How does a protein grip a surface where greasy helical side chains lie among hydroxyls, a charged arginine and exposed loop backbone? It must cover the hydrocarbon without leaving polar groups stripped of water and unpaired. That is the problem a STAS domain-containing protein from Streptacidiphilus poses for a nanobody.

Target: MNHDQDRDRLSAPHSPGAGQPGTCTCETPPGGVLLYRLRGDHLGSIDFDKPLDGFRAVLVDFTDAGFFGSTALDALLGLRLDAQENGLPVHISAPPPLAARVLQLTGADTLFPRHASLDEALSALT

Starting nanobody: EVQLVESGGGLVQPGGSLRLSCAASGFTISTAVMAWFRQAPGKEREFVAESFDDGDTGYGASVVGRFTMSRDDSKNTVYLQMNSLRAEDTAVYYCAALVFLGPFRFFDYWGQGTLVTVSS

Folding the sequences together gives this model.
């Protein structure tokens, strides 16, 4: 049996942000998008604390995220409820394998339009 | 009651090897995402390794190529084989389980930790 693909997966980081401290930063690119950038391992809750008025969509980018725990998922779901009350969709971009698996196994992936990259998400939203 | 019990920690010389075990009870690991974390004194808890429910694995950048995570479903146990150990690998190592209980909900459970000391 050929294990070249298995060897490469075993030797390489599975998630780009894995092993780094969790942070969440906010940006306002052109086009009315409220962008949250997740980096590192999110073992606790995430502060999605920006007012939603004046935006047409929220985007949560996972490009540099790693571990995504249950209280982080609760925060993301809470953001969706807040955005829904304001008539805004919440999109996600570039979930790494762990976050993607968590969203899939919980069924939460059905709640968030997903994009393969931040650039694709921004293009779709503008 | 969900429990995760780590064992196998100890003192080892640089360049040495150690195998950690995490015995799970109260759930079946075959349907869970299992992970190892570590926490060195004065530092935040750091991701080490993950094993998905389909058997796929992933590693943190600082350990990739040196550590290997595996499962034994018959013993409901996961392992972390640590090779080429360095002083910076000194930490309390924690087992974690992401257990999926229904729509939009999972719990992350944590063990008590096992101490690994890498020192001459």
């Amino acid at each position: 049996m050929n294990h070249d693909q298995d060897r490469d997966r075993l030797s390489a980081p599975h998630s780009p942000g894995a092993g780094q401290p969790g942070t969440c930063t906010c940006e306002t690119p052109p086009g009315g998008v409220l962008l949250y950038r997740l980096r590192g391992d999110h073992l606790g809750s995430i502060d999605f604390d920006k007012p939603l008025d004046g935006f047409r969509a929220v985007l949560v980018d996972f490009t540099d995220a790693g571990f995504f725990g249950s209280t982080a998922l609760d925060a993301l779901l809470g953001l969706r409820l807040d955005a829904q009350e304001n008539g805004l969709p919440v999109h996600i971009s570039a979930p790494p394998p762990l976050a993607a698996r968590v969203l899939q196994l919980t069924g939460a992936d059905t709640l968030f339009p997903r994009h393969a990259s931040l650039d694709e998400a921004l293009s779709a939203l503008t | 009651e969900v429990q995760l019990v780590e064992s196998g920690g100890g003192l080892v010389q640089p360049g040495g090897s150690l195998r950690l075990s995490c015995a799970a009870s109260g759930f079946t690991i075959s349907t869970a995402v299992m992970a190892w974390f570590r926490q060195a004194p004065g530092k935040e808890r750091e991701f080490v390794a993950e094993s998905f429910d389909d058997g796929d694995t992933g590693y943190g950048a600082s350990v990739v190529g040196r550590f290997t995570m595996s499962r034994d479903d018959s013993k409901n146990t996961v392992y972390l084989q640590m090779n080429s150990l360095r002083a910076e690998d000194t930490a309390v190592y924690y087992c974690a389980a992401l257990v999926f209980l229904g729509p939009f909900r999972f719990f992350d459970y944590w063990g008590q930790g096992t101490l690994v000391t890498v020192s001459s």

Every structure and binding effect here comes from computation, not measurement. Residues are numbered sequentially along each chain, not by an antibody scheme.

What does D108E, a slightly longer acid in CDR3, do? It is predicted to boost binding. Asp108 hydrogen-bonds to the target's Ser70. Glu108 keeps that bond, adds one to the serine's backbone and rests against Gly69 and Ser70, although framework Arg45 loses the target's Leu43. The extra reach probably positions the carboxylate better, and this variant becomes the running best.

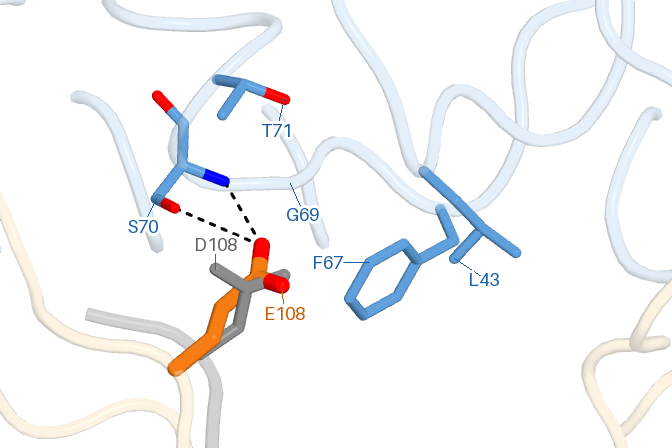
D108E near Gly69 and Ser70, with the old side chain gray, the new one orange and target residues blue. Only one of the repeated predictions is pictured each time, with dashes for its possible hydrogen bonds; only those that persist from model to model count as bonds in the text.

And P103L, which removes a rigid ring from CDR3? The modelled interface deteriorates, so proline stays. Pro103 only grazes the target's Thr106, and leucine grazes Thr106 and Gly107; these contacts do not explain the loss.

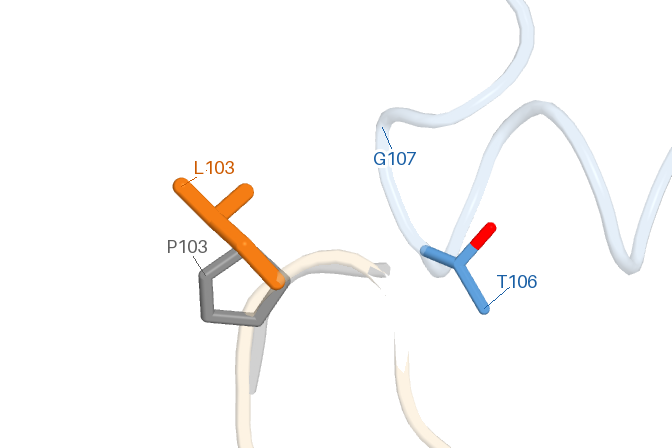
P103L beside the target's Thr106 and Gly107.

How does T57I/L98E, spanning CDR2 and CDR3, fare? It is predicted to be severely damaging and is dropped. Thr57 has no stable partner, while the binder's Leu98 lies against the target's Phe67. The variant cannot be placed reliably. A charge beside that aromatic ring may be costly, but neither mutation is tested alone.

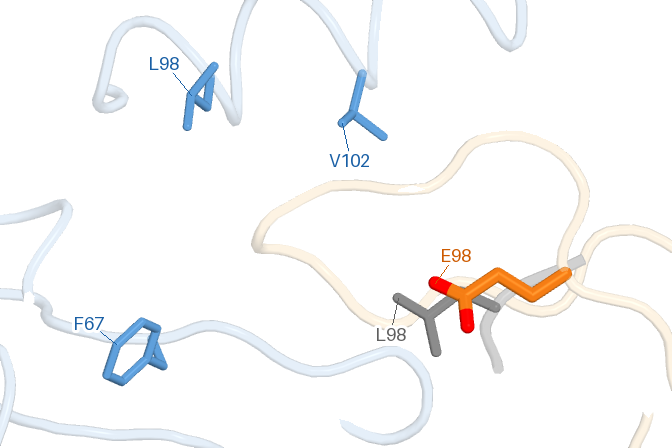
L98E with the target's Phe67, Leu98 and Val102.

What about V33I/F104Y/F106V, in CDR1 and CDR3? This variant is more likely to bind, by the model, and becomes the running best. Val33 brushes the target's Leu105, whereas Ile33 leans on Arg101. Tyr104 preserves phenylalanine's backbone hydrogen bond to the target's Thr106 and its packing against Gly107, Ala108 and Leu111. Phe106 spans the target's Gly69, Ser70, Leu73, Val102 and Thr106, but valine keeps only Ser70, against which Glu108 stops packing. The large ring is evidently dispensable here, though no single mutation can claim the gain.

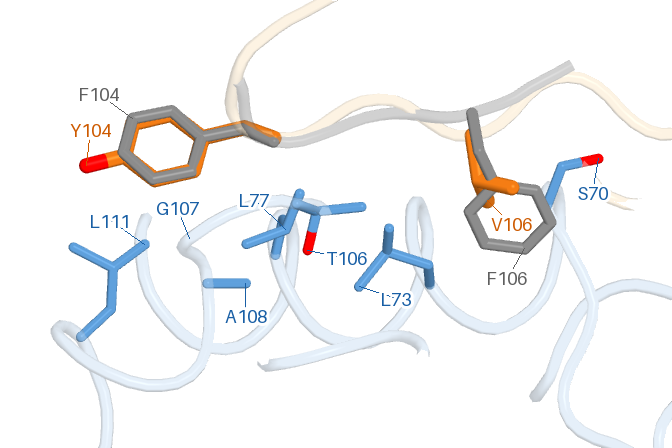
F104Y/F106V among the target's Ser70, Leu73, Thr106 and Leu111.

What happens when D53T/V106T puts threonines in CDR2 and CDR3? Binding is predicted to diminish sharply, and the running best stands. Asp53's salt bridge to the target's Arg101 gives way to a faint touch on Leu105, and binder residue 106 moves from the target's Ser70 to Thr106. The nanobody shifts: Asp56 takes up Arg101 and Phe47 gains packing, but Ile33, Phe52 and Leu98 lose some. Removing the original charge pair may drive this rearrangement.

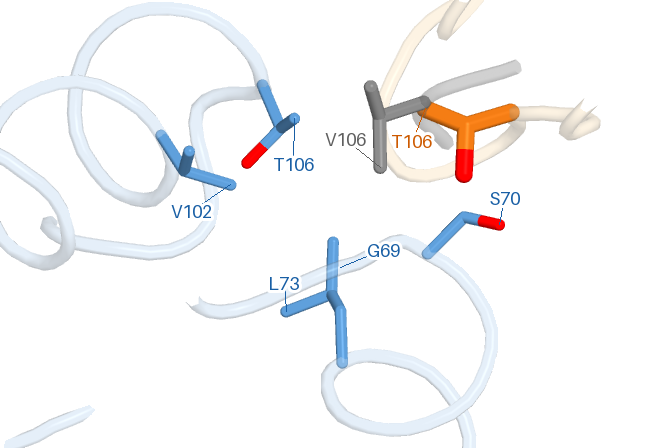
V106T near the target's Ser70, Leu73 and Thr106.

Suppose a CDR2 ring and a CDR3 leucine trade places, as in F52L/L98F? The exchange is computed to be highly unfavorable and is discarded. Phe52 covers the target's Pro97, Leu98 and Arg101, while Leu52 scarcely reaches that Leu98. Binder position 98 meets Phe67 either way, so the lost CDR2 packing is the likelier cause.

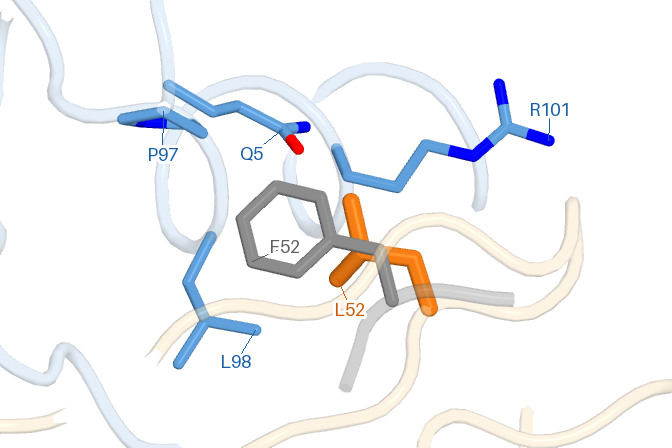
F52L facing the target's Pro97, Leu98 and Arg101.

What comes of P103L/R105T in CDR3? The modelled interface improves, and both mutations join the running best. The old residues skim the target's Thr106; the new ones do too, with Leu103 also brushing Gly107 and Thr105 brushing Leu73. The clearer change is in CDR2, where Glu50 and Asp56 gain hydrogen bonds to the target's His14 and Phe52 settles against it. The earlier result for P103L hints that R105T matters, but the background has changed, and the local contacts do not explain this distant gain.

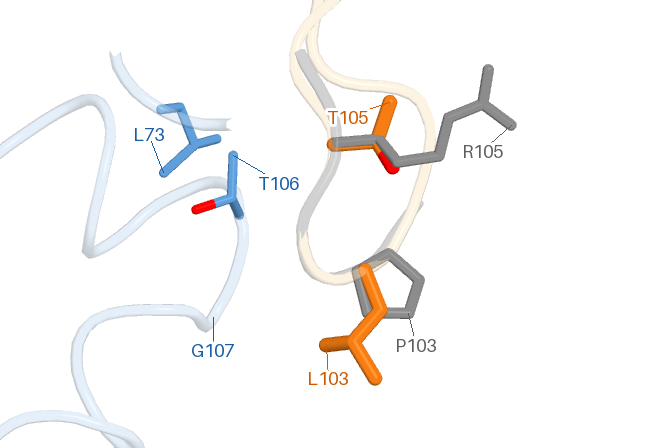
P103L/R105T with the target's Leu73, Thr106 and Gly107.

How is L98I/E108N, also in CDR3, received? By the model, this variant is far less likely to bind, so it is set aside. Isoleucine retains leucine's contact with the target's Phe67. Asn108 lies against Gly69 and Ser70 and still bonds to the serine's backbone, but loses glutamate's bond to its side chain. A shorter, neutral group may suit this spot poorly, although altered branching at 98 could contribute.

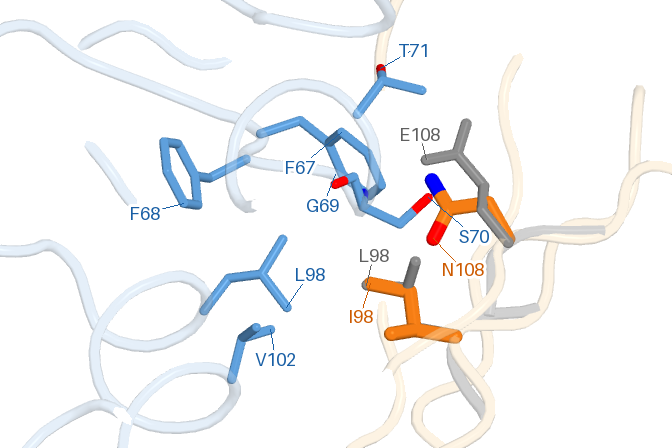
L98I/E108N around the target's Phe67, Gly69 and Ser70.

What does Y59F/E108K do by removing a CDR2 hydroxyl and reversing a CDR3 charge? It is predicted to diminish binding greatly and is not kept. No trustworthy bound arrangement emerges. Tyr59 only skirts the target's Ser11, Ala12 and Pro13, so suspicion falls on lysine, whose side chain cannot accept hydrogen bonds from Ser70 as Glu108 can.

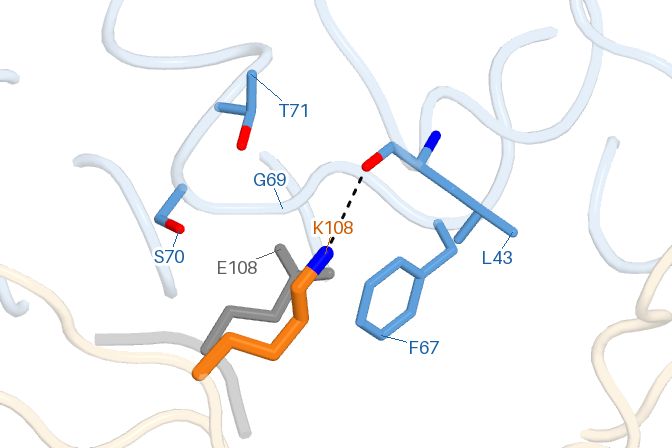
E108K near the target's Gly69, Ser70 and Thr71.

And lengthening a CDR2 acid with D53E? This is predicted to be tolerated, with no real gain, so Asp53 stays. Glutamate preserves the salt bridge to the target's Arg101 and adds packing against it, suggesting that charge matters more than length here.

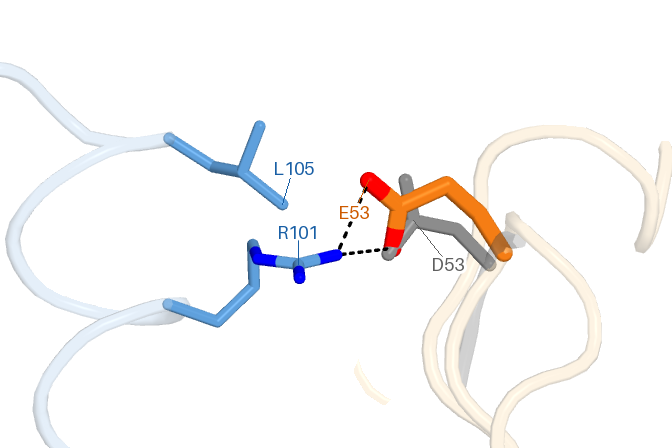
D53E beside the target's Arg101 and Leu105.

What if F100L/Y104W shrinks one CDR3 side chain and enlarges another? The modelled interface deteriorates badly, leaving the running best unchanged. Phe100 covers the target's Val102, Leu105 and Thr106, while leucine reaches only Leu105. Trp104 keeps tyrosine's backbone bond but loses the target's Ala108, and elsewhere Asp56 releases His14. Poorer fit at either mutated position could be responsible.

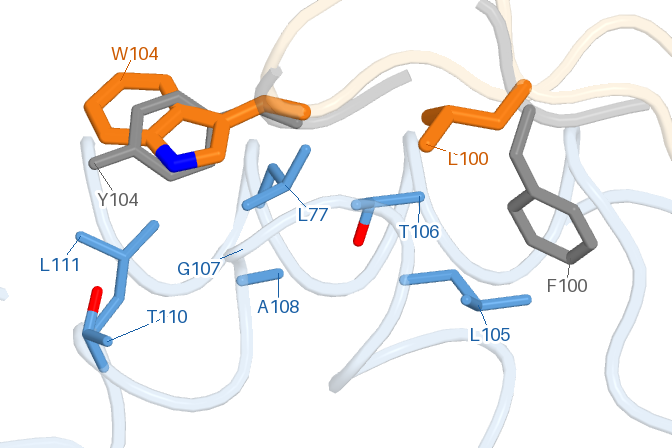
F100L/Y104W among the target's Leu105, Thr106, Ala108 and Leu111.

Where does Y59R/F100M, in CDR2 and CDR3, lead? It is computed to be strongly unfavorable and is dropped. Arg59 replaces tyrosine's glancing contacts with a salt bridge to the target's Asp8, while Met100 keeps Leu105 and Thr106 but loses Val102. The binder repositions, and Glu50 and Phe52 leave the target's His14. A new salt bridge apparently need not repay what is lost around it.

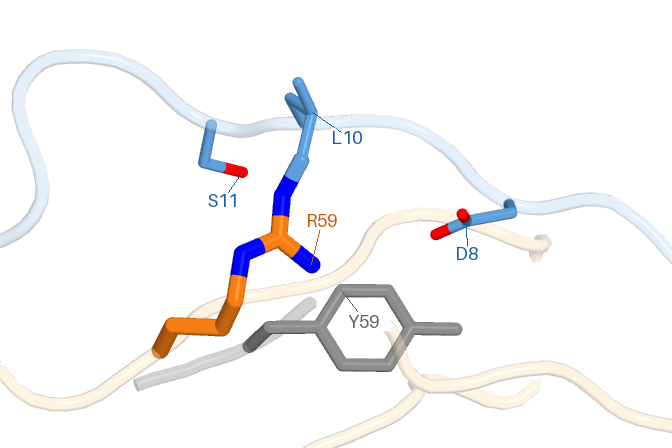
Y59R near the target's Asp8, Leu10 and Ser11.

How about I33L/G102R, in CDR1 and CDR3? Predicted binding is essentially unchanged, and the running best stands. Leu33 leans on the target's Arg101 as isoleucine does. Gly102 grazes the target's Thr106, whereas arginine finds no lasting partner. Glu50 and Phe52 lose the target's His14, but Tyr59 gains a backbone hydrogen bond to it, perhaps compensating.

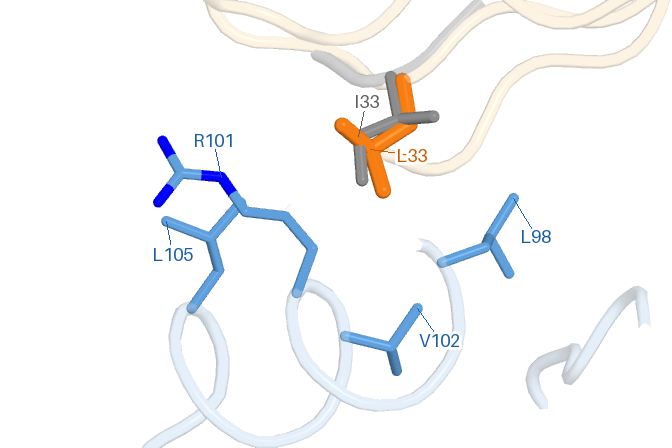
I33L with the target's Leu98, Arg101 and Leu105.

What follows when Y104D swaps a CDR3 ring for an acid? The mutation is predicted to be very damaging, so tyrosine stays. Tyr104 bonds to the backbone of the target's Thr106 and covers Gly107, Ala108 and Leu111; with aspartate, no dependable complex is found. A small, charged group probably cannot cover that nonpolar patch, and the backbone bond may rely on the ring's support.

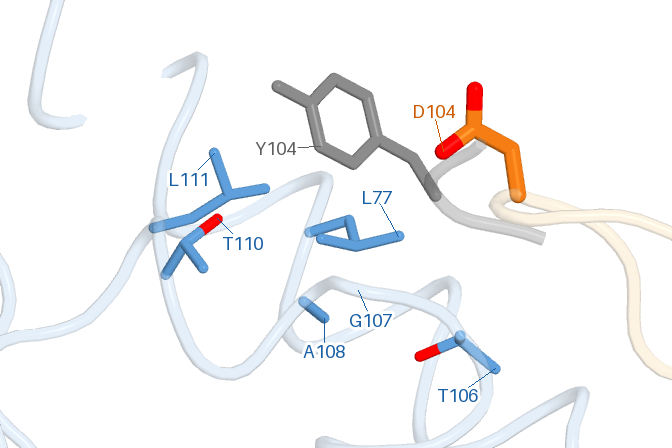
Y104D facing the target's Gly107, Ala108 and Leu111.

And V99T/T105G/E108L, all within CDR3? The model finds this variant much less likely to bind, and it is discarded. Its placement is too uncertain to read. In the running best, Val99 has no consistent partner and Thr105 touches the target only lightly, so losing Glu108's bonds to the target's Ser70 is a plausible cause, though glycine might also loosen the loop.

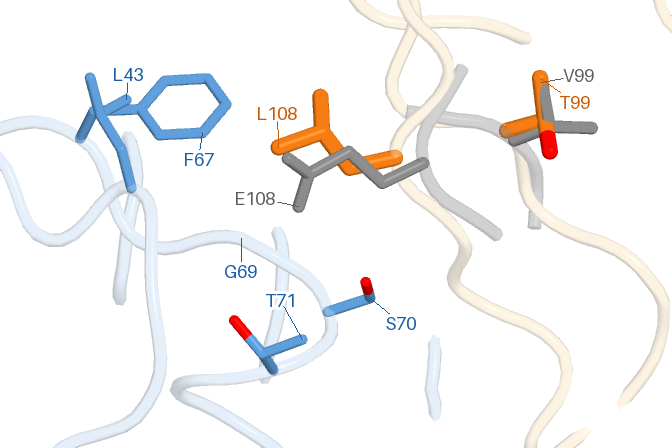
V99T/E108L, with the variant laid onto the earlier design's pose, near the target's Phe67, Gly69 and Ser70.

The overall best design carries V33I/P103L/F104Y/R105T/F106V/D108E. By the model, it is far more likely to bind than the starting nanobody, and its interface is predicted with confidence.

Final nanobody: EVQLVESGGGLVQPGGSLRLSCAASGFTISTAIMAWFRQAPGKEREFVAESFDDGDTGYGASVVGRFTMSRDDSKNTVYLQMNSLRAEDTAVYYCAALVFLGLYTVFEYWGQGTLVTVSS

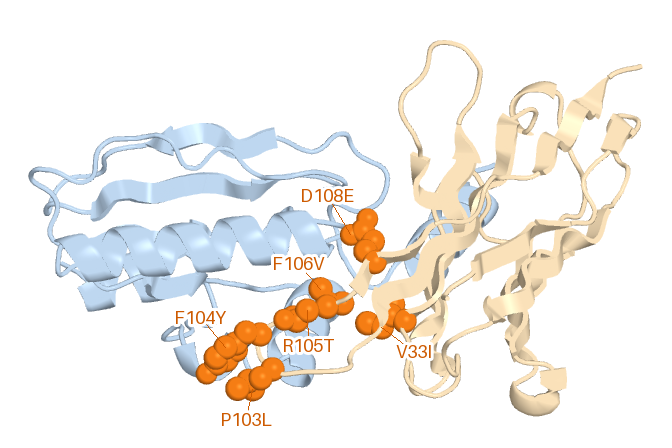
The final complex, with the target pale blue, the binder pale orange and side chains that differ from the start as orange spheres.

So what does this target want? The predictions favor aromatic rings on its helical surface: Phe52 over the target's Pro97, Leu98 and Arg101, Phe100 over Val102 and Leu105, and tyrosine or phenylalanine at 104 over Ala108 and Leu111. They favor an acid of either length at 53 for the target's Arg101, and glutamate at 108 for Ser70. The binder's Leu98, Phe37 and Trp110 supply nonpolar cover for the patch at Phe67 and Leu43, CDR2 offers hydrogen bonds to His14, and valine suffices at binder position 106.

The predictions argue most directly against aspartate at 104. With less certainty, because those mutations come in combinations, they also disfavor replacing the rings at 52 and 100, putting an acid at 98, and removing the acids at 53 and 108.